Designing an antibody Fv against D-alanyl carrier protein

The target was the D-alanyl carrier protein of Lactobacillus acidophilus: MDTKQGVLDILNDLTGEDLSDQMDENIFDNGLMDSMASVQMLLSLQEKFDIDVPVSEFNREEWDTPNKIVAKVESLENE

The starting Fv, numbered sequentially along each chain, was: VH: EVQLLESGGGLVQPGGSLRLSCAASGFIISDNTISWVRQAPGKGLEWVSAISDSGDSTYYADSVKGRFTISRDNSKNTLYLQMNSLRAEDTAVYYCAKFNFRKVGLDFWGQGTLVTVSS VL: DIQMTQSPSSLSASVGDRVTITCRASQSKISIYNWYQQKPGKAPKLLIYAASSLQSGVPSRFSGSGSGTDFTLTISSLQPEDFATYYCQQLALYSWTFGQGTKVEIK

The predicted pose of the binder on its target:
């Protein structure tokens, strides 16, 4: 599974936007994401990539651009 | 100390309108997702509406969509629910409740305000 | 669209009894499951979050478990203050569905 494309698919489903040309845009500051969408994102990432992403440990600043999300998922996949 | 205080309930005729308020203290309302949940007399809990922490994104249950509008006034730290075209089935105690992102649940609730829709 | 069915809808029990309440979701999804306690004339109170985690201040006699579509709230030794109505909740993206409630009454 291409991690970047898998993350983009989840984000596009949640936001209704194709973010492939916005990989460094802060998706919380621009209003595309909120706390509830973040919960669904984390659940979807855990299922898709078979990784452990506890909501209780979520730090918005670590996940606030598509590039950061991809990097975080890649890191968790290699544990 | 987190507190939520609902007000604005009362008796209203079918087809009428009413605006509920939820005054918050101990936290900043615009930094939090806040929800309205209602409970008809002798019945269970029903989620009604929420307003997100990332701006003015608003969400509604199908049963109230198009008739109810959630909003907030950040200068007063207060949440509102504008209820139009009221029906008998909207009769309920209306609670506002704070979403806790870390626990993924409604961890603080107000005491509720009663809305009765009756001719 | 998820529906939550609680069982039983009511029960009578004595102080000291072990009480088990179940909740079944209509669909098997990765979701968050919560339990709430409500006493007459009071607002609901979060009891269990994420299926098994206790909210701060909740006594250890309460426990939650389950996965898939079947979730359980257990009170290991019922106390007088535990007579209340209990609600399960499944939370998915802006689909906040409560069960119909289980009333626990003194026998």
């Amino acid at each position: 599974m291409d991690t970047k494309q898998g993350v983009l698919d989840i984000l596009n489903d949640l936001t209704g936007e194709d973010l492939s040309d916005q990989m460094d845009e802060n998706i919380f500051d621009n209003g595309l994401m909120d706390s509830m969408a973040s919960v669904q994102m984390l659940l979807s990432l855990q299922e898709k990539f078979d990784i452990d992403v506890p909501v209780s440990e979520f730090n918005r600043e670590e996940w606030d651009t598509p590039n950061k999300i991809v990097a975080k998922v890649e890191s968790l996949e290699n544990e | 100390e987190v507190q939520l205080l609902e007000s604005g309930g009362g008796l209203v005729q079918p087809g009428g309108s009413l605006r509920l308020s939820c005054a918050a203290s101990g936290f900043i309302i615009s930094d939090n997702t806040i929800s309205w949940v209602r409970q008809a007399p002798g019945k269970g809990l029903e989620w009604v509406s929420a307003i997100s922490d990332s701006g003015d994104s608003t969400y509604y249950a199908d049963s109230v969509k198009g008739r109810f509008t959630i909003s907030r006034d950040n200068s007063k730290n207060t949440l509102y629910l504008q209820m139009n075209s009221l029906r008998a089935e909207d009769t309920a105690v209306y609670y506002c409740a704070k979403f806790n992102f870390r626990k993924v649940g409604l961890d603080f609730w107000g005491q509720g305000t009663l809305v009765t829709v009756s001719s | 669209d998820i529906q939550m069915t609680q069982s039983p809808s009511s029960l009578s029990a004595s102080v000291g009894d072990r009480v088990t309440i179940t909740c079944r979701a209509s669909q098997s999804k990765i979701s968050i499951y919560n339990w709430y306690q409500q006493k007459p004339g009071k607002a609901p109170k979060l009891l269990i979050y994420a299926a098994s985690s206790l909210q701060s201040g909740v006594p250890s006699r309460f426990s939650g478990s389950g996965s898939g579509t079947d979730f359980t709230l257990t009170i290991s030794s019922l106390q007088p203050e535990d007579f209340a109505t209990y609600y399960c909740q499944q939370l998915a993206l802006y689909s906040w569905t409560f069960g119909q409630g289980t009333k626990v009454e003194i026998k």

Every structure and binding effect described here was computed, and none was measured.

1. The first variant made two replacements in CDR-H2, heavy D53Q and S54N. Heavy D53 had formed a salt bridge with target R60 and hydrogen bonds to the side chain and backbone of target S35. Heavy S54 had bonded to the backbone of target M33 and rested against target D34. The pair was predicted to weaken binding, and the starting design remained the current lead. No reliable pose emerged, though the lost negative charge was a plausible cause.

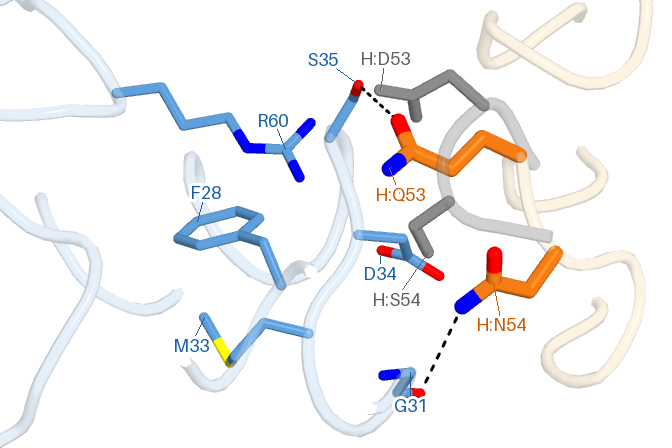
Heavy D53Q and S54N near target M33, D34, S35 and R60, with old side chains in gray, new ones in orange and target residues in blue. Dashes in these pictures mark polar contacts in a single prediction; the text goes by what most predictions agree on, which may be fewer bonds.

2. Next came heavy D53H and S54N at the same two sites, along with heavy T33H in CDR-H1, where threonine had only grazed target S35. This combination was predicted to weaken binding greatly, and the complex could not be modelled with confidence. Two new rings near target S35 may have added crowding to the loss of the acid.

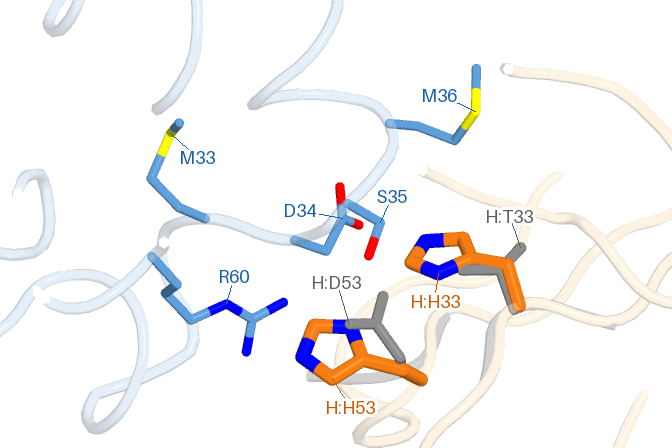
Heavy D53H and T33H, overlaid on the earlier pose, beside target D34, S35, M36 and R60.

3. Heavy D53H was then tried alone, removing the aspartate that held target S35 and R60. That was enough to weaken predicted binding. There was no trustworthy pose to inspect, but a mostly neutral histidine probably could not stand in for a carboxylate that both accepted hydrogen bonds and paired with arginine.

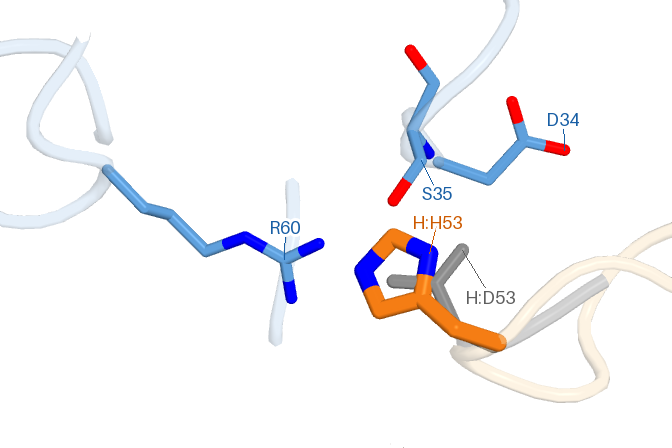
Heavy D53H, overlaid on the earlier pose, with target D34, S35 and R60.

4. Heavy D53W and S54H put aromatic rings in place of the two small residues that met target M33, D34, S35 and R60. Binding was predicted to weaken, so the starting design stayed. With the pose again uncertain, added bulk and lost charge were both possible explanations.

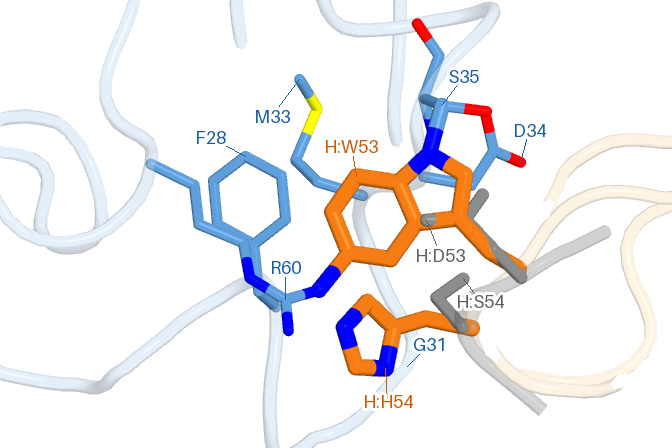
Heavy D53W and S54H near target M33, D34, S35 and R60.

5. Further along CDR-H2, heavy S57N replaced a serine that scarcely reached target D34. This replacement was predicted to strengthen binding, and the variant became the current lead. Heavy N57 made a hydrogen bond to target D34, probably because its longer side chain brought a donor within reach of the carboxylate.

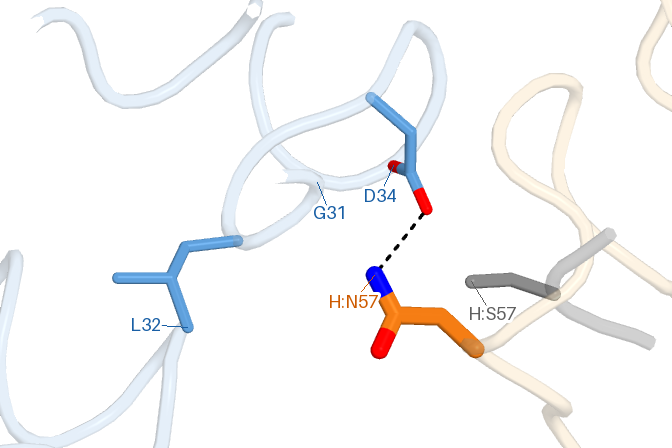
Heavy S57N with target G31, L32 and D34.

6. Heavy D53E was paired with light Y94F in CDR-L3. In the current lead, heavy D53 held target S35 and R60 but lay close to the like charge of target D34, while light Y94 only brushed target D13, L14, Q40 and S44. Predicted binding strengthened, and both replacements were carried forward. Heavy E53 kept the hydrogen bonds and salt bridge and settled against target D34, although heavy S52 lost a hydrogen bond to that residue. Light F94 lay against target L14 and Q40, with a backbone hydrogen bond to the latter. The longer acid may have eased repulsion, or the less polar ring may have seated better; their effects were not separated.

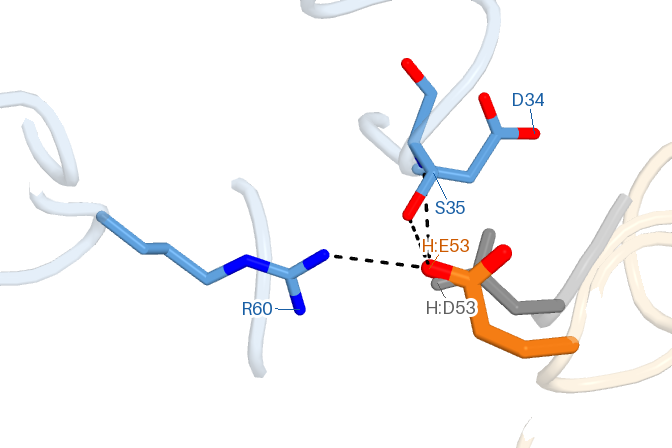
Heavy D53E with target D34, S35 and R60.

7. Heavy V104Y enlarged a CDR-H3 valine that sat on target V39 and V55, and light S31L replaced a CDR-L1 serine at the fringe of target L43. Together they were predicted to weaken binding and were dropped. Yet heavy Y104 hydrogen-bonded to target S38 and met V39 and F58, while light L31 reached target L42, L43, Q46 and V55. The cost may have lain elsewhere: heavy F101 traded target V39 and V55 for R60, and heavy N57 lost a bond to the backbone of target G31. The larger side chains seemed to gain contacts by disturbing the existing fit.

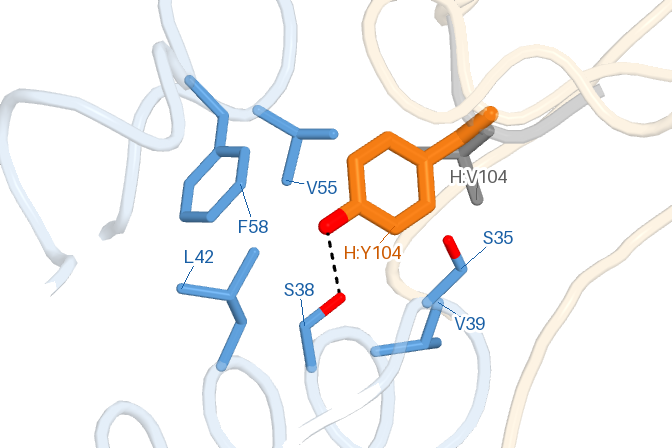
Heavy V104Y, with the old binder overlaid on the new pose, among target S38, V39, V55 and F58.

8. Heavy E53Y replaced the partner of target S35 and R60, while heavy F101S removed a CDR-H3 ring nestled among target S35, S38, V39, V55 and F58. The prediction was a sharp weakening of binding, and the current lead stood. No dependable pose was found. Losing a charged anchor and a broad hydrophobic contact at once was probably too much.

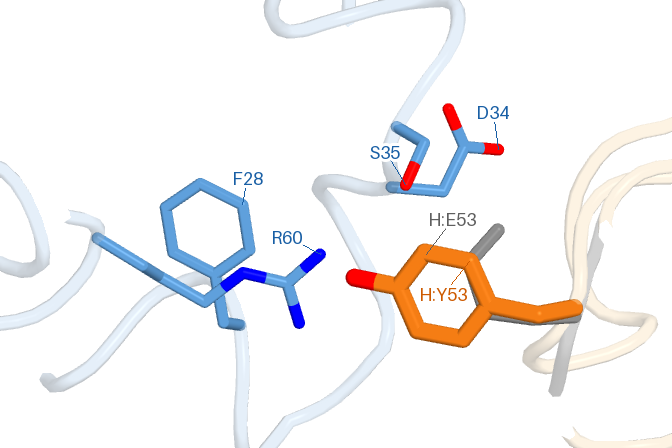
Heavy E53Y, overlaid on the earlier pose, with target F28, D34, S35 and R60.

9. In CDR-L3, light L91F changed a leucine that touched target V39, and light F94I changed the ring lying on target L14 and Q40. This variant was predicted to strengthen binding and took over as the current lead. Light F91 covered target M36 as well as V39, and light I94 met target M36, A37 and Q40, keeping the backbone hydrogen bond. Heavy F99 also gained contact with target S35 and M36. The likely benefit was a closer hydrophobic enclosure of that methionine.

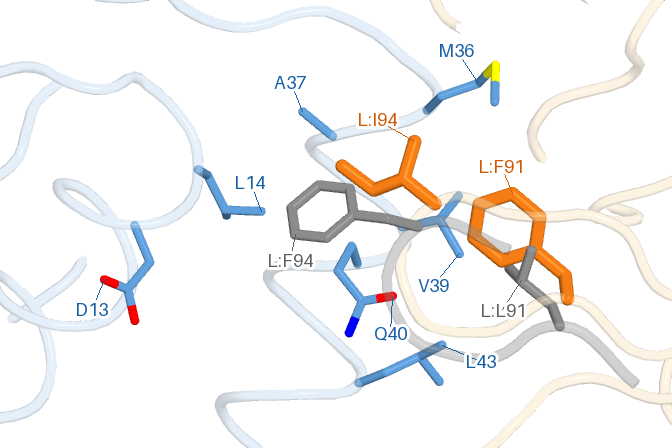
Light F94I and L91F with target L14, M36, A37, V39 and Q40.

10. Heavy F101Q and light I94Q put glutamine at two hydrophobic sites, the first facing target S35, S38, V39, V55 and F58, the second target M36, A37 and Q40. Predicted binding hardly moved, and neither was kept. Heavy Q101 bonded to the backbone of target S35, while light Q94 found no lasting contact. Elsewhere, heavy T33 gained a hydrogen bond to target S35, and light F91 spread onto target Q40 and L43. These gains may have offset the losses, which included the contact of light I32 with target L43.

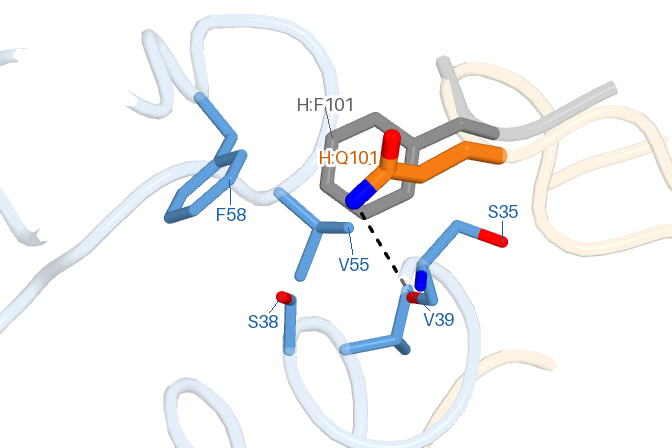
Heavy F101Q with target S35, S38, V39, V55 and F58.

11. Heavy R102F in CDR-H3 came with light L93N and W96F in CDR-L3. Heavy R102 had bonded to the backbone of target V55 and F58 and leaned on target S56. Light L93 had a backbone hydrogen bond to target Q40, and light W96 by then only skimmed target M36. The three were predicted to strengthen binding, and all entered the current lead. Heavy F102 stayed on target S56 without the arginine's hydrogen bonds, light N93 kept the backbone bond, light F96 packed against target M36, and light F91 gained target Q40. A smaller ring may have fitted the methionine better, but no single replacement could be credited.

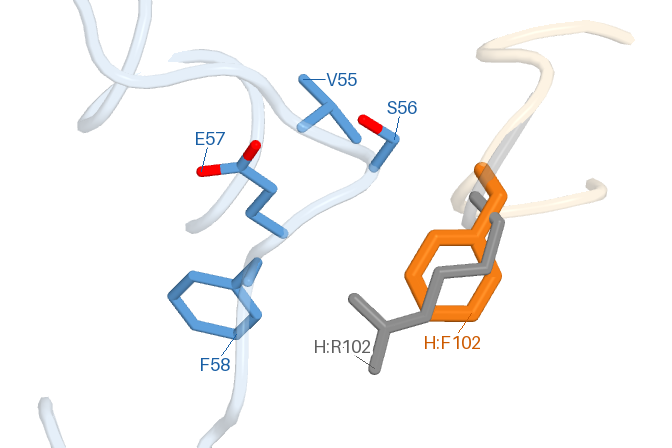
Heavy R102F with target V55, S56, E57 and F58.

12. Heavy I28T altered a CDR-H1 residue with no stable hold on the target, and light I30P altered a CDR-L1 residue resting on target Q46 and E47. Binding was predicted to stay about the same, so the current lead was retained. Heavy T28 remained out of contact, and light P30 lay on target L43 and E47, apparently exchanging one modest contact for another.

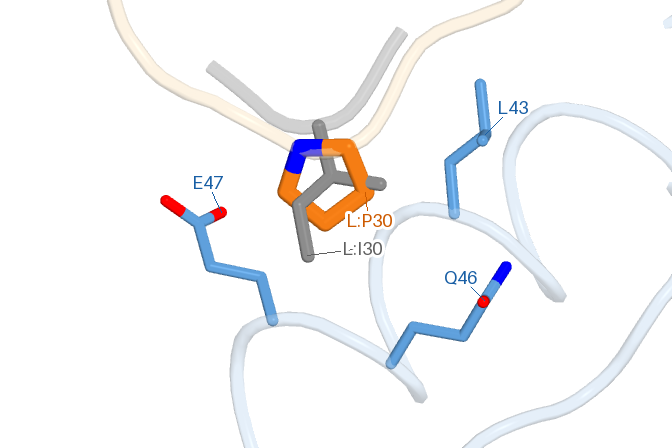
Light I30P with target L43, Q46 and E47.

13. Heavy K103Q neutralized a CDR-H3 lysine that had no regular target partner, and light S31G removed a side chain that only grazed target L43. They left predicted binding essentially unchanged and were not adopted. Neither new residue engaged the target any further, which probably explained the result. Light I30 picked up target L43, while light F91 let go of target Q40.

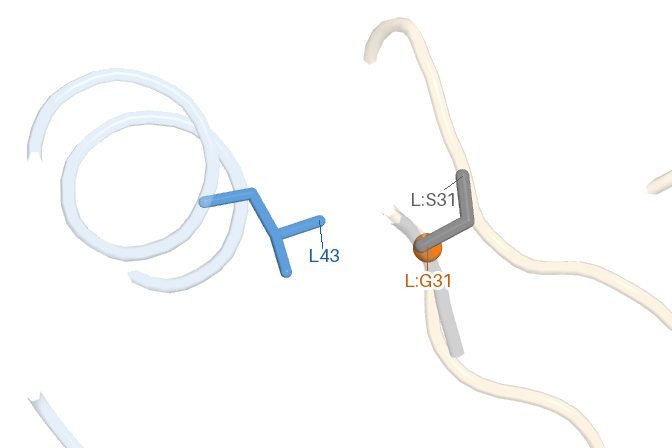
Light S31G beside target L43.

14. Heavy K103Q and light S31G were then joined by light K29V, at a CDR-L1 lysine in faint contact with target E47. No appreciable change in binding was predicted, and the current lead held. Light V29 made no persistent contact. Heavy F102 gained target V55, light I30 shifted from target Q46 to L43, and light F91 lost target Q40, changes that seemed to cancel.

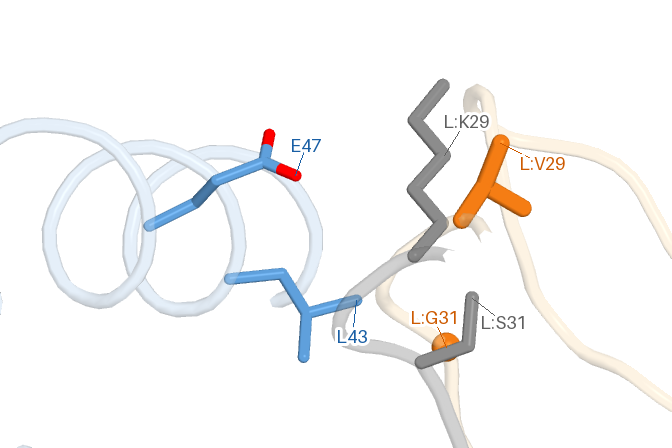
Light S31G and K29V with target L43 and E47.

15. Light I30R, I94L and F96L were made together. Light I30 had touched target Q46 and E47, light I94 target L14, M36, A37 and Q40, and light F96 target M36. Predicted binding came out level with the current lead, which stayed. Light R30 formed salt bridges with target D50 and D52 and bonded to the backbone of target Q46. Light L94 preserved the isoleucine's contacts, but light L96 lost the methionine, and heavy D56 lost target G31. The new charge pairs may have balanced those losses, or may have been worth little in competition with water.

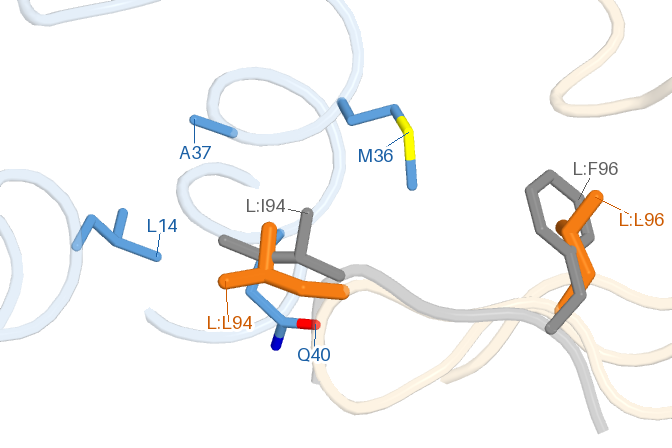
Light I94L and F96L with target L14, M36, A37 and Q40.

The best design overall was variant 11, predicted to bind far more strongly than the start. It carried heavy D53E, S57N and R102F with light L91F, L93N, Y94I and W96F, and its interface was modelled with confidence.

Its sequence was: VH: EVQLLESGGGLVQPGGSLRLSCAASGFIISDNTISWVRQAPGKGLEWVSAISESGDNTYYADSVKGRFTISRDNSKNTLYLQMNSLRAEDTAVYYCAKFNFFKVGLDFWGQGTLVTVSS VL: DIQMTQSPSSLSASVGDRVTITCRASQSKISIYNWYQQKPGKAPKLLIYAASSLQSGVPSRFSGSGSGTDFTLTISSLQPEDFATYYCQQFANISFTFGQGTKVEIK

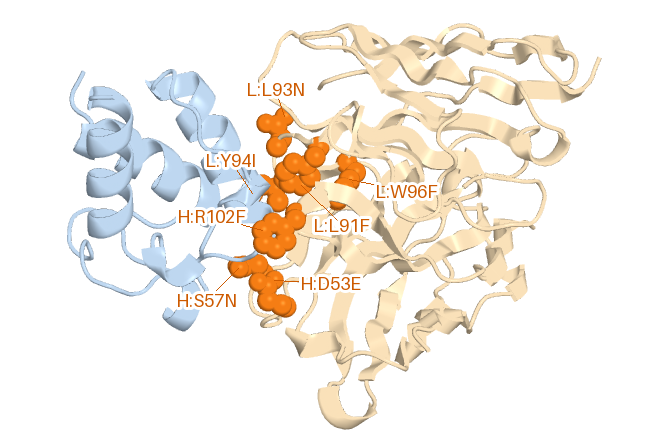
The whole final complex, with the target in pale blue, the binder in pale orange and side chains that differ from the start as orange spheres.

So what did this target want? At its polar patch, the predictions favored an acid at heavy 53, glutamate in the best design, to join target S35 and R60. They also favored neutral hydrogen-bond donors facing target D34: asparagine at heavy 57, the only gain traced to a single replacement, worked alongside the unchanged heavy Y59.

Around target M36, V39 and Q40, the predictions favored fitted hydrophobic side chains, with phenylalanine at light 91 and 96 and isoleucine, or perhaps leucine, at light 94, though each was tried only in combination. Heavy F101 and V104 extended that cover to target V55. There was some latitude, since glutamines at heavy 101 and light 94 were tolerated together, as was leucine at light 96 alongside other replacements.

The clearest thing to avoid was removing the acid at heavy 53, because every variant that did so was predicted to weaken binding. Enlarging heavy 104 and light 31 together was also disfavored, and the other variants that altered CDR-L1 brought no predicted gain, even with new salt bridges.